The target is a protein from Gammaproteobacteria annotated as an sn-glycerol-3-phosphate transporter, and the binder is a helical minibinder of 63 residues.

Target sequence: MRIVQYGIYGLLIGNLTLANAQASELEDFRVQVQTSLWTTHFNPKPEHNNDQNLIGIEIYGKRLPSSRYQRYNDAFNYARPLAGAAWFRNSFGQKSLYAYGGVRQNLIRYGDVQTYGKLTAGFIHGYRGEYEDKIPFNQLGIAPAILPMLGAQYQRSFAELTLFGVSGVMLTVGLTF

Starting binder sequence: LSKYIAEAIEIYYEYDDKEAIEKLNKLFEKAIDEGDKPAAFFIALMANQKGDNDAFPKYYEKI

Folding the sequences together gives this model.
């Protein structure tokens, strides 16, 4: 891992400690921008690519318009819909795009740190040629996908783990806006 | 999505690393001038992945 990447994390953390800590920062953002740090595969093979070079963006909505009476039906955790896209190299090094919709469900909050789950569904393009059959239901290099994530957010910074089905996990970090 | 994000994606994939960094840096300045912080961060991440070690310090300098 490069020293510049640790410098980026230090700048993110330092910036957040200087920012005005408003309670709504964890809920008032509309955009997430992220990049991958590392990937590991559960059953590693020589052809597996662990360098995903992922850059992603997500746009968050509010919940559907609700009356104040509907908030009694909400779980203790708040959920938000999202749409996103990620540009990356897949496990076999091929240029890939994941375009998706999903929801983020806030979970346990420890002080200023908000944990959350995320479930996305969409389509991945990029599994082509001899690797076309490495992802189910792949037609014309486009395959459906459901990807869960687990993350934690502190002010405007976050880190997420993404599960690639049973194949592996990727760590991403980024900022909300 | 910002027009700068779409242009950044095109630059990231269509040019060699050195030329891409130059174009991304110009695009970064435009995004900063418009106050488009998400696009500026996105561009800085792309430049960093192309090998521009100064991309992220420039982002924080301009904020």
């Amino acid at each position: 891992m490069r020293i510049v990447q640790y410098g980026i994390y230090g700048l993110l953390i330092g910036n957040l400690t200087l920012a005005n800590a408003q309670a709504s920062e964890l809920e008032d953002f509309r955009v997430q921008v992220q990049t991958s740090l590392w990937t590991t595969h559960f059953n590693p093979k020589p052809e597996h690519n662990n360098d995903q070079n992922l850059i992603g963006i997500e746009i968050y909505g509010k919940r559907l318009p609700s009356s104040r009476y509907q908030r009694y039906n909400d779980a203790f955790n708040y959920a938000r819909p999202l749409a996103g896209a990620a540009w990356f190299r897949n496990s076999f090094g091929q240029k890939s795009l994941y375009a998706y919709g999903g929801v983020r469900q806030n979970l346990i909050r420890y002080g200023d740190v908000q944990t959350y789950g995320k479930l996305t569904a969409g389509f991945i393009h990029g599994y082509r040629g001899e690797y076309e059959d490495k992802i189910p239901f792949n037609q014309l290099g486009i395959a459906p996908a459901i990807l869960p994530m687990l993350g934690a957010q502190y002010q405007r910074s976050f880190a997420e783990l993404t599960l690639f089905g049973v194949s592996g996990v990727m760590l991403t970090v980024g900022l909300t806006f | 999505l910002s027009k700068y994000i779409a242009e950044a994606i095109e630059i990231y994939y269509e040019y060699d690393d050195k030329e891409a960094i130059e174009k991304l840096n110009k695009l970064f300045e435009k995004a900063i001038d418009e106050g488009d912080k998400p696009a500026a961060f996105f561009i800085a991440l792309m430049a960093n992945q192309k090998g521009d070690n100064d991309a992220f310090p420039k982002y924080y300098e301009k904020i």

The site lies mostly on the target's strands. It includes the nonpolar V31, V33, I55, I57, I59 and L175, the aromatic W87 and F177, and the polar T35 and K95, along with N53 from a loop. All structures here, and all verdicts on whether binding rises, falls or holds, are computed rather than measured.

Each design is made from, and compared with, the best sequence so far, called the parent sequence. Mutations always refer to the binder.

## Design 1

How would you rate P38W, F41M and Q49Y, made together, as a change to predicted binding?

Result: Very harmful, most likely. In the parent sequence, all three positions in helix 3 meet the target: P38 rests on its V31 and F177, F41 covers its V33, L175 and F177, and Q49 hydrogen-bonds to its T35. The variant cannot be placed reliably on the target, and no single mutation can be blamed. The starting sequence remains the parent.

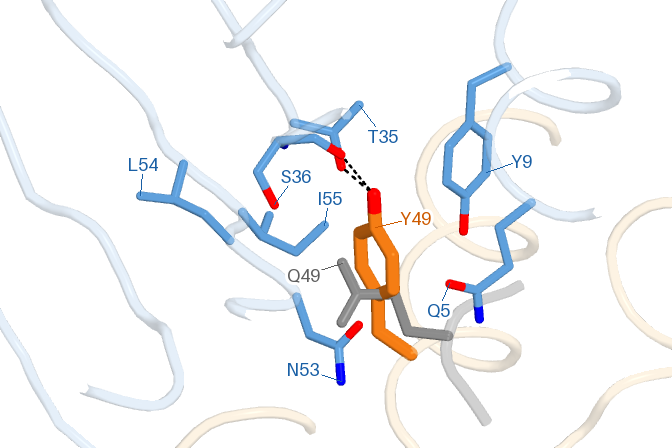
Q49Y near target T35, N53 and I55, with the old side chain in gray, the new one in orange and target residues in blue. Throughout, dashed lines are the polar contacts of just the one model drawn; some don't hold up in repeat predictions, and the text doesn't count them.

## Design 2

Would you expect the F56Y variant to bind less well than the parent sequence?

Result: No, better binding is expected. F56, in helix 4, lies against target I8 and L11, outside the main site, whereas the more polar tyrosine keeps no consistent contact. Binder F42 meanwhile gains a contact with target I57. The benefit may come from a better fit on the strands, though that link is indirect. F56Y is carried forward.

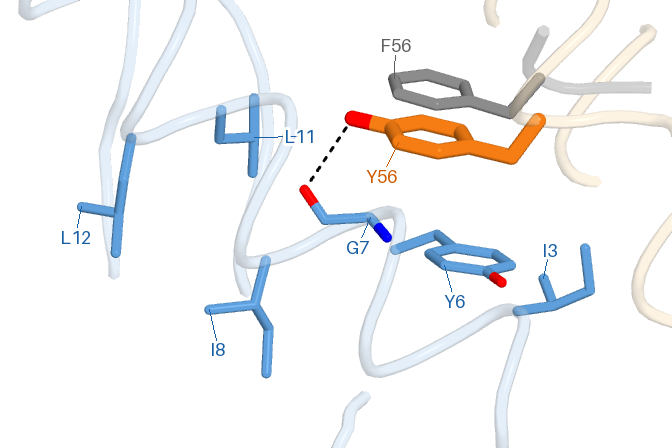
F56Y, shown with target G7, I8 and L11.

## Design 3

Does the Q49G variant gain or lose predicted affinity relative to the parent sequence, and why?

Result: It is predicted to lose affinity. Glutamine reaches from helix 3 to hydrogen-bond with target T35 and lean on target N53 and I55. Glycine has no side chain to do either, and it also tends to destabilize helices. Binder L1 and Y12 pick up contacts with target I59 and I55, respectively, but these apparently do not compensate. Q49 stays.

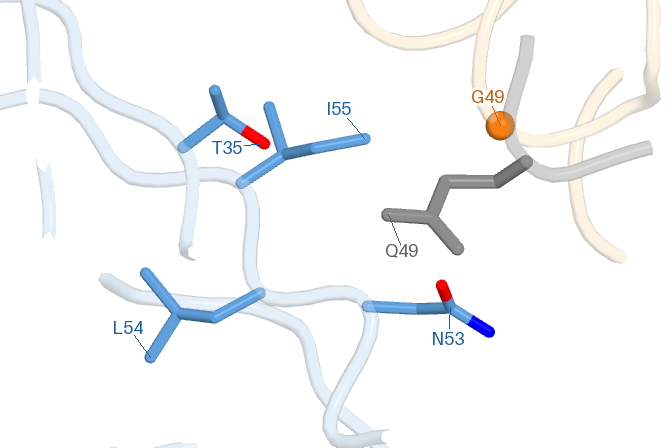
Q49G, shown with target T35, N53 and I55.

## Design 4

Is the Y13F variant likely to gain or lose affinity for the target?

Result: It is likely to lose affinity, by the prediction. Y13, in helix 1, touches target W87 and K95. Phenylalanine keeps only the W87 contact, and the binder shifts position. Since the two side chains differ by just a hydroxyl, that polar group probably helps seat the ring beside the target's lysine. Y13 stays.

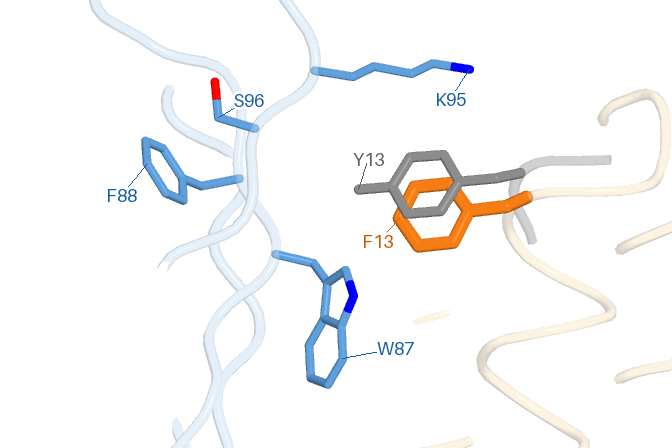
Y13F, shown with target W87 and K95.

## Design 5

How would you rate L45H as a change to predicted binding?

Result: Very harmful, most likely. L45, in helix 3, sits against target T35 and I55, and with histidine there no dependable bound arrangement emerges. A flat, polar ring probably fits poorly where leucine offers a branched hydrocarbon surface. L45 stays.

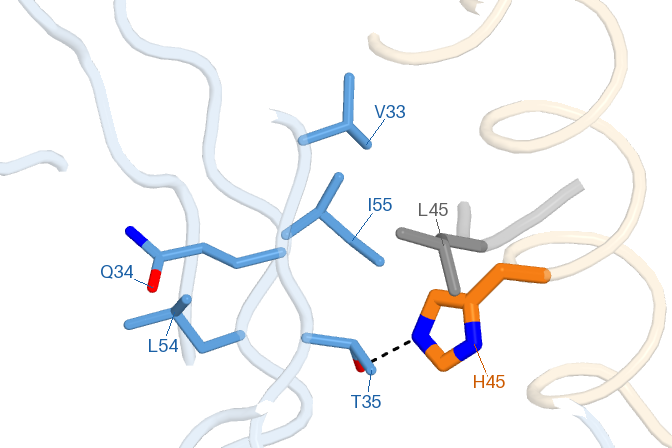
L45H, shown with target V33, T35 and I55.

## Design 6

Would you expect the N53R variant to bind less well than the parent sequence?

Result: No, comparable binding is expected. The binder's N53 lies in a loop and only grazes target I3, and arginine finds no lasting partner. This position seems to contribute little to the interface. The mutation is not kept.

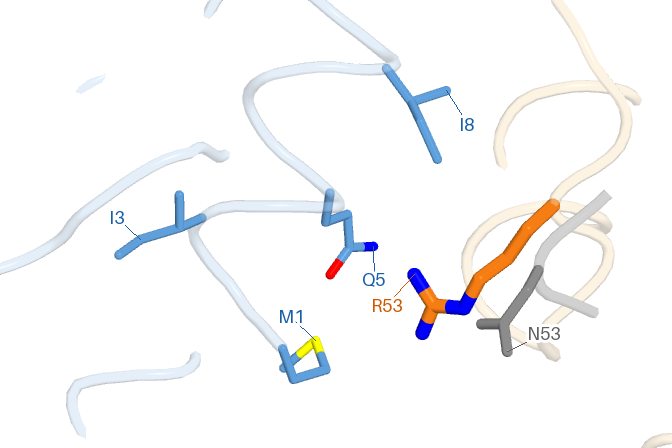
Binder mutation N53R, shown with target M1, I3 and Q5.

## Design 7

Does the Y56V variant gain or lose predicted affinity relative to the parent sequence, and why?

Result: It is predicted to gain affinity. Y56 has no stable contact with the target, and the smaller valine merely brushes target G7. Elsewhere, binder L1 gains a contact with target I59. An aromatic ring appears unnecessary at position 56, although the local contacts do not explain the gain. Y56V is carried forward.

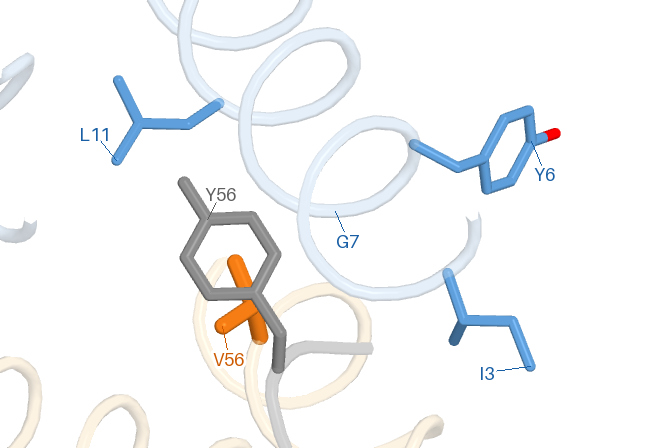
Y56V, shown with target Y6, G7 and L11.

## Design 8

Is the F42D variant likely to gain or lose affinity for the target?

Result: A large loss of affinity is predicted. F42 projects from helix 3 into the hydrophobic cluster of target V33, I55, I57 and W87. The aspartate variant has no convincing placement on the target. The likely cause is the loss of the ring's broad packing, together with the cost of burying a charge among nonpolar side chains. F42 stays.

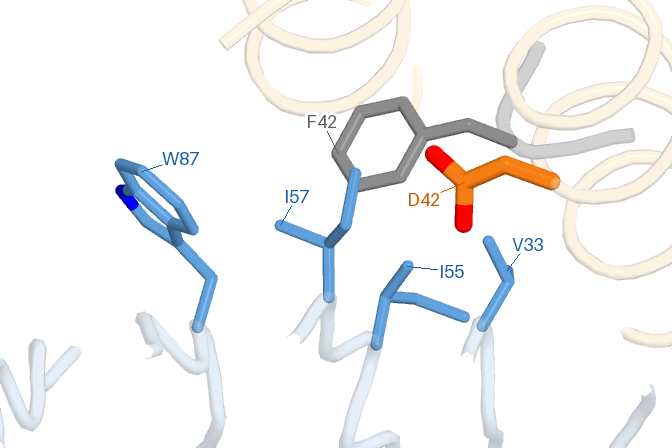
F42D, shown with target V33, I55, I57 and W87.

## Design 9

How would you rate N48W as a change to predicted binding?

Result: Neutral, most likely. N48, in helix 3, hardly reaches target V4, while tryptophan spreads over target V4, T35 and L37. Binder F41 and L45 add contacts too, and Q49 gains a hydrogen bond to the backbone of target S36. These additions bring no clear benefit, so more contact need not mean a better design. The mutation is not kept.

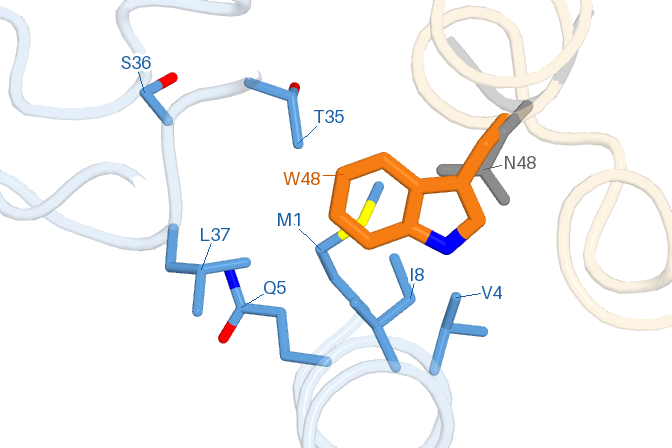
N48W, shown with target V4, T35 and L37.

## Design 10

Would you expect a variant with L45G, Q49I and Y59E to bind less well than the parent sequence?

Result: Yes, much weaker binding is expected. Glycine removes the side chain that meets target T35 and I55, isoleucine cannot make glutamine's hydrogen bond to T35, and glutamate puts a charge in helix 4 where tyrosine rests on target F177. The complex can no longer be modelled with confidence. Any of the three could contribute, and none is kept.

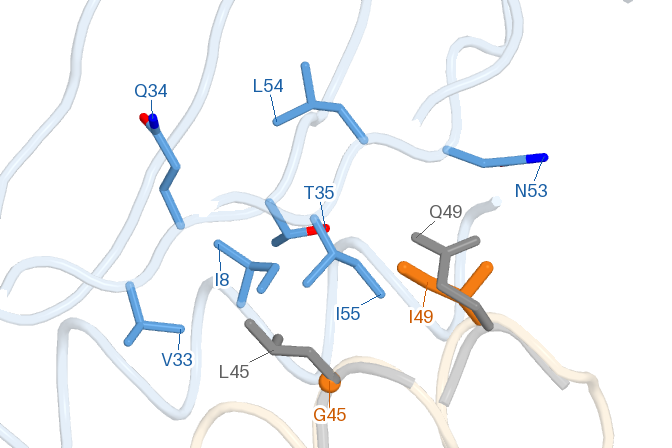
Q49I and L45G, overlaid on the parent's pose, with target T35, N53 and I55.

## Design 11

Is the N48R variant likely to gain or lose affinity for the target?

Result: Likely neither; predicted affinity holds. Arginine replaces a faint contact with target V4 by a hydrogen bond to target T35. Elsewhere, binder F41 reaches target G174 and the backbone of binder I63 bonds to target R156, while binder Y60 leaves target L11. With asparagine, tryptophan and arginine faring alike, position 48 seems tolerant. The parent sequence is unchanged.

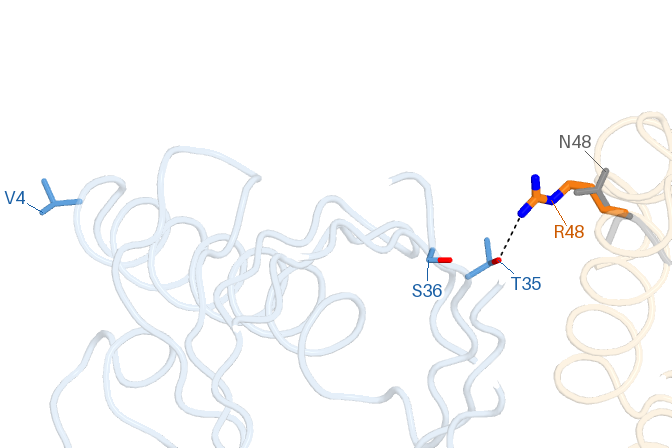
N48R, shown with target V4, T35 and S36.

## Design 12

How would you rate F41Y, L45A and M46Q, made together, as a change to predicted binding?

Result: Very harmful, most likely. Y41 still meets target V33, L175 and F177 but loses target L11. A45 keeps target T35 but no longer reaches target I55, and Q46 only skims I55, where methionine lay against it. The binder shifts, and its Q49 also leaves I55. Poorer coverage of that isoleucine plausibly outweighs the contacts gained elsewhere, though the mutations' effects cannot be separated. None is kept.

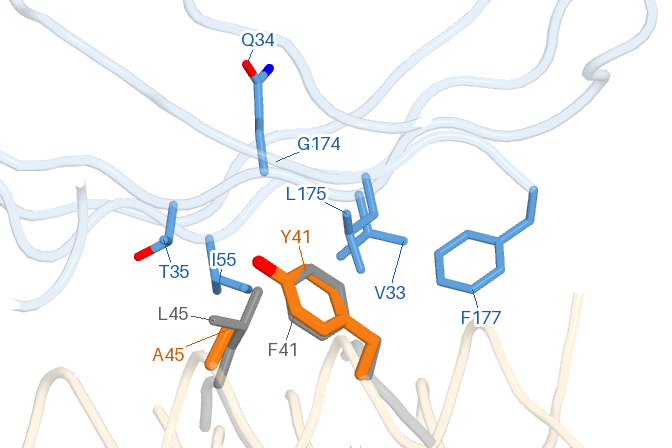
F41Y and L45A, shown with target V33, T35, I55, L175 and F177.

## Design 13

Would you expect a variant with E22K, F41L and K50L to bind less well than the parent sequence?

Result: No, better binding is expected. L41 gives up target L11 but preserves the nonpolar contacts with target V33, L175 and F177. Positions 22, in helix 2, and 50, in helix 3, have no regular contact with the target before or after.

Helix 1 engages differently: binder I5 now meets target I57, and Y12 settles against target W87 and K95 as Y13 leaves K95. Binder F42 loses target V33, and Q49 loses its hydrogen bond to target T35, so that particular bond appears dispensable. No single mutation can be credited, and all three are carried forward.

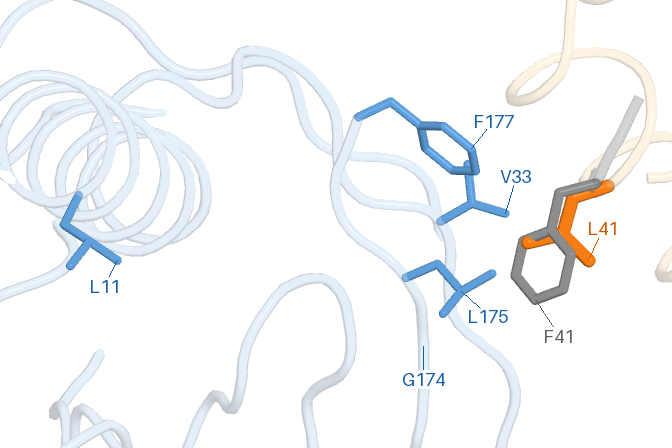
F41L, shown with target L11, V33, L175 and F177.

## Design 14

Does a variant with I5F, Y13K and L41K gain or lose predicted affinity relative to the parent sequence, and why?

Result: It is predicted to lose a great deal. In the parent sequence, I5 touches target I57, Y13 both rests on and hydrogen-bonds to target W87, and L41 covers target V33, L175 and F177. The variant has no reliable bound position. Charged lysines probably suit these largely nonpolar surfaces poorly, and the bulkier F5 may also interfere. None is kept.

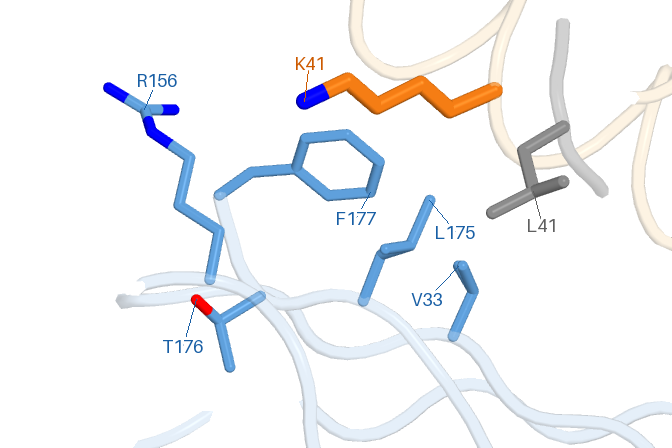
L41K, shown with target V33, L175 and F177.

## Design 15

Is the Y12K variant likely to gain or lose affinity for the target?

Result: A loss of affinity is predicted. Y12 lies against target W87 and K95, whereas lysine makes only a glancing contact with target N53. The binder shifts, regaining some earlier contacts but losing those of L1 with target I59 and I5 with target I57, as well as Y13's hydrogen bond to W87. Lysine lacks a ring to set against the tryptophan and may be repelled by K95. Y12 stays.

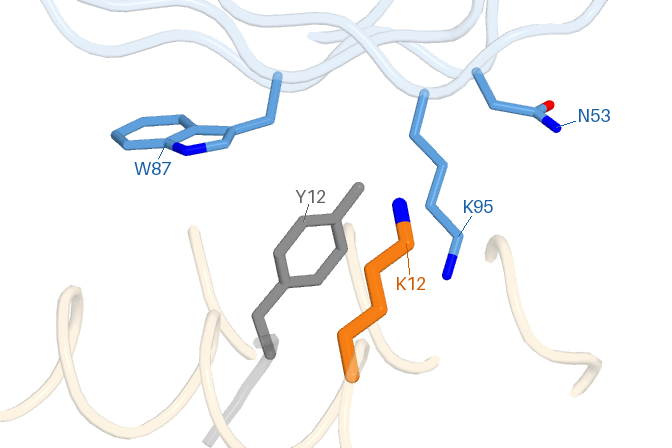
Y12K, shown with target N53, W87 and K95.

## Design 16

How would you rate L1M, K18E and L45Q, made together, as a change to predicted binding?

Result: Harmful, most likely. At the binder's N terminus, methionine fails to hold leucine's contacts with target I57 and I59. Position 18, in helix 2, has no persistent contact either way. Q45 still meets target T35 and I55 but brings a polar amide beside the isoleucine, and binder Y60 newly touches target L12. The mutations at 1 and 45 are both plausible causes, though neither is isolated. None is kept.

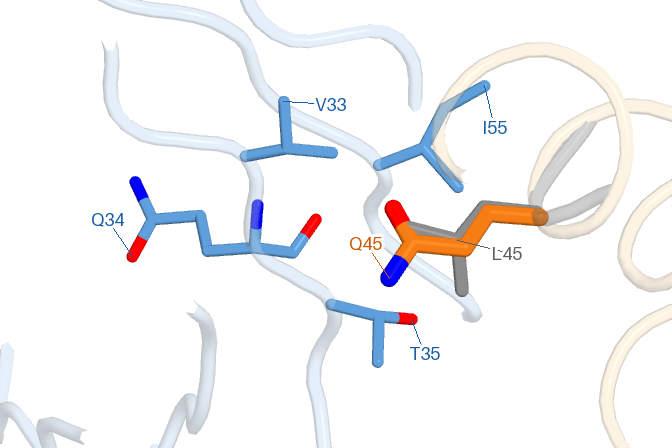
L45Q, with the parent overlaid on the variant's pose, near target V33, T35 and I55.

## What the target wants

The best sequence overall is design 13, which differs from the start by E22K, F41L, K50L and F56V. It is predicted to bind far better than the start, and its interface is modelled with confidence.

Final binder sequence: LSKYIAEAIEIYYEYDDKEAIKKLNKLFEKAIDEGDKPAALFIALMANQLGDNDAVPKYYEKI

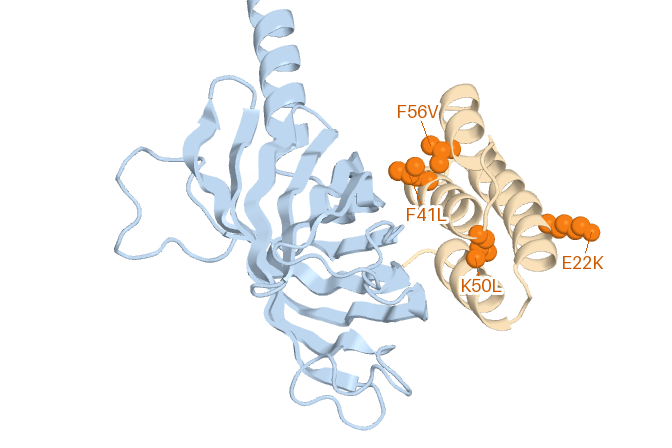
The whole final complex, with the target in pale blue, the binder in pale orange and side chains that differ from the start as orange spheres.

The predictions favor a hydrophobic face on helix 3 laid across the target's strands. The clearest preferences are for phenylalanine at 42, against target I55, I57 and W87, and leucine at 45, against target T35 and I55. Evidence from combined mutations also supports nonpolar side chains at 46, beside target I55 and W87, and at 41, where leucine suffices to cover target V33, L175 and F177. Binder K37 and P38 add to the packing on F177. At 49, the predictions favor glutamine, which can both pack and hydrogen-bond near target N53.

On helix 1, they favor tyrosines at 12 and 13 against target W87, with Y12 also reaching target K95 and Y13 retaining its hydroxyl. The binder's aliphatic L1, I5 and I9 extend this surface over target I57, I59 and W87. At the margins, valine is preferred to either aromatic residue tried at binder position 56, while the substitutions at 48 and 53 make little difference.

The changes to avoid, by these predictions, are charged or polar side chains on the hydrophobic face, lysine in place of the helix 1 tyrosines, and trimming the side chains that cover target I55.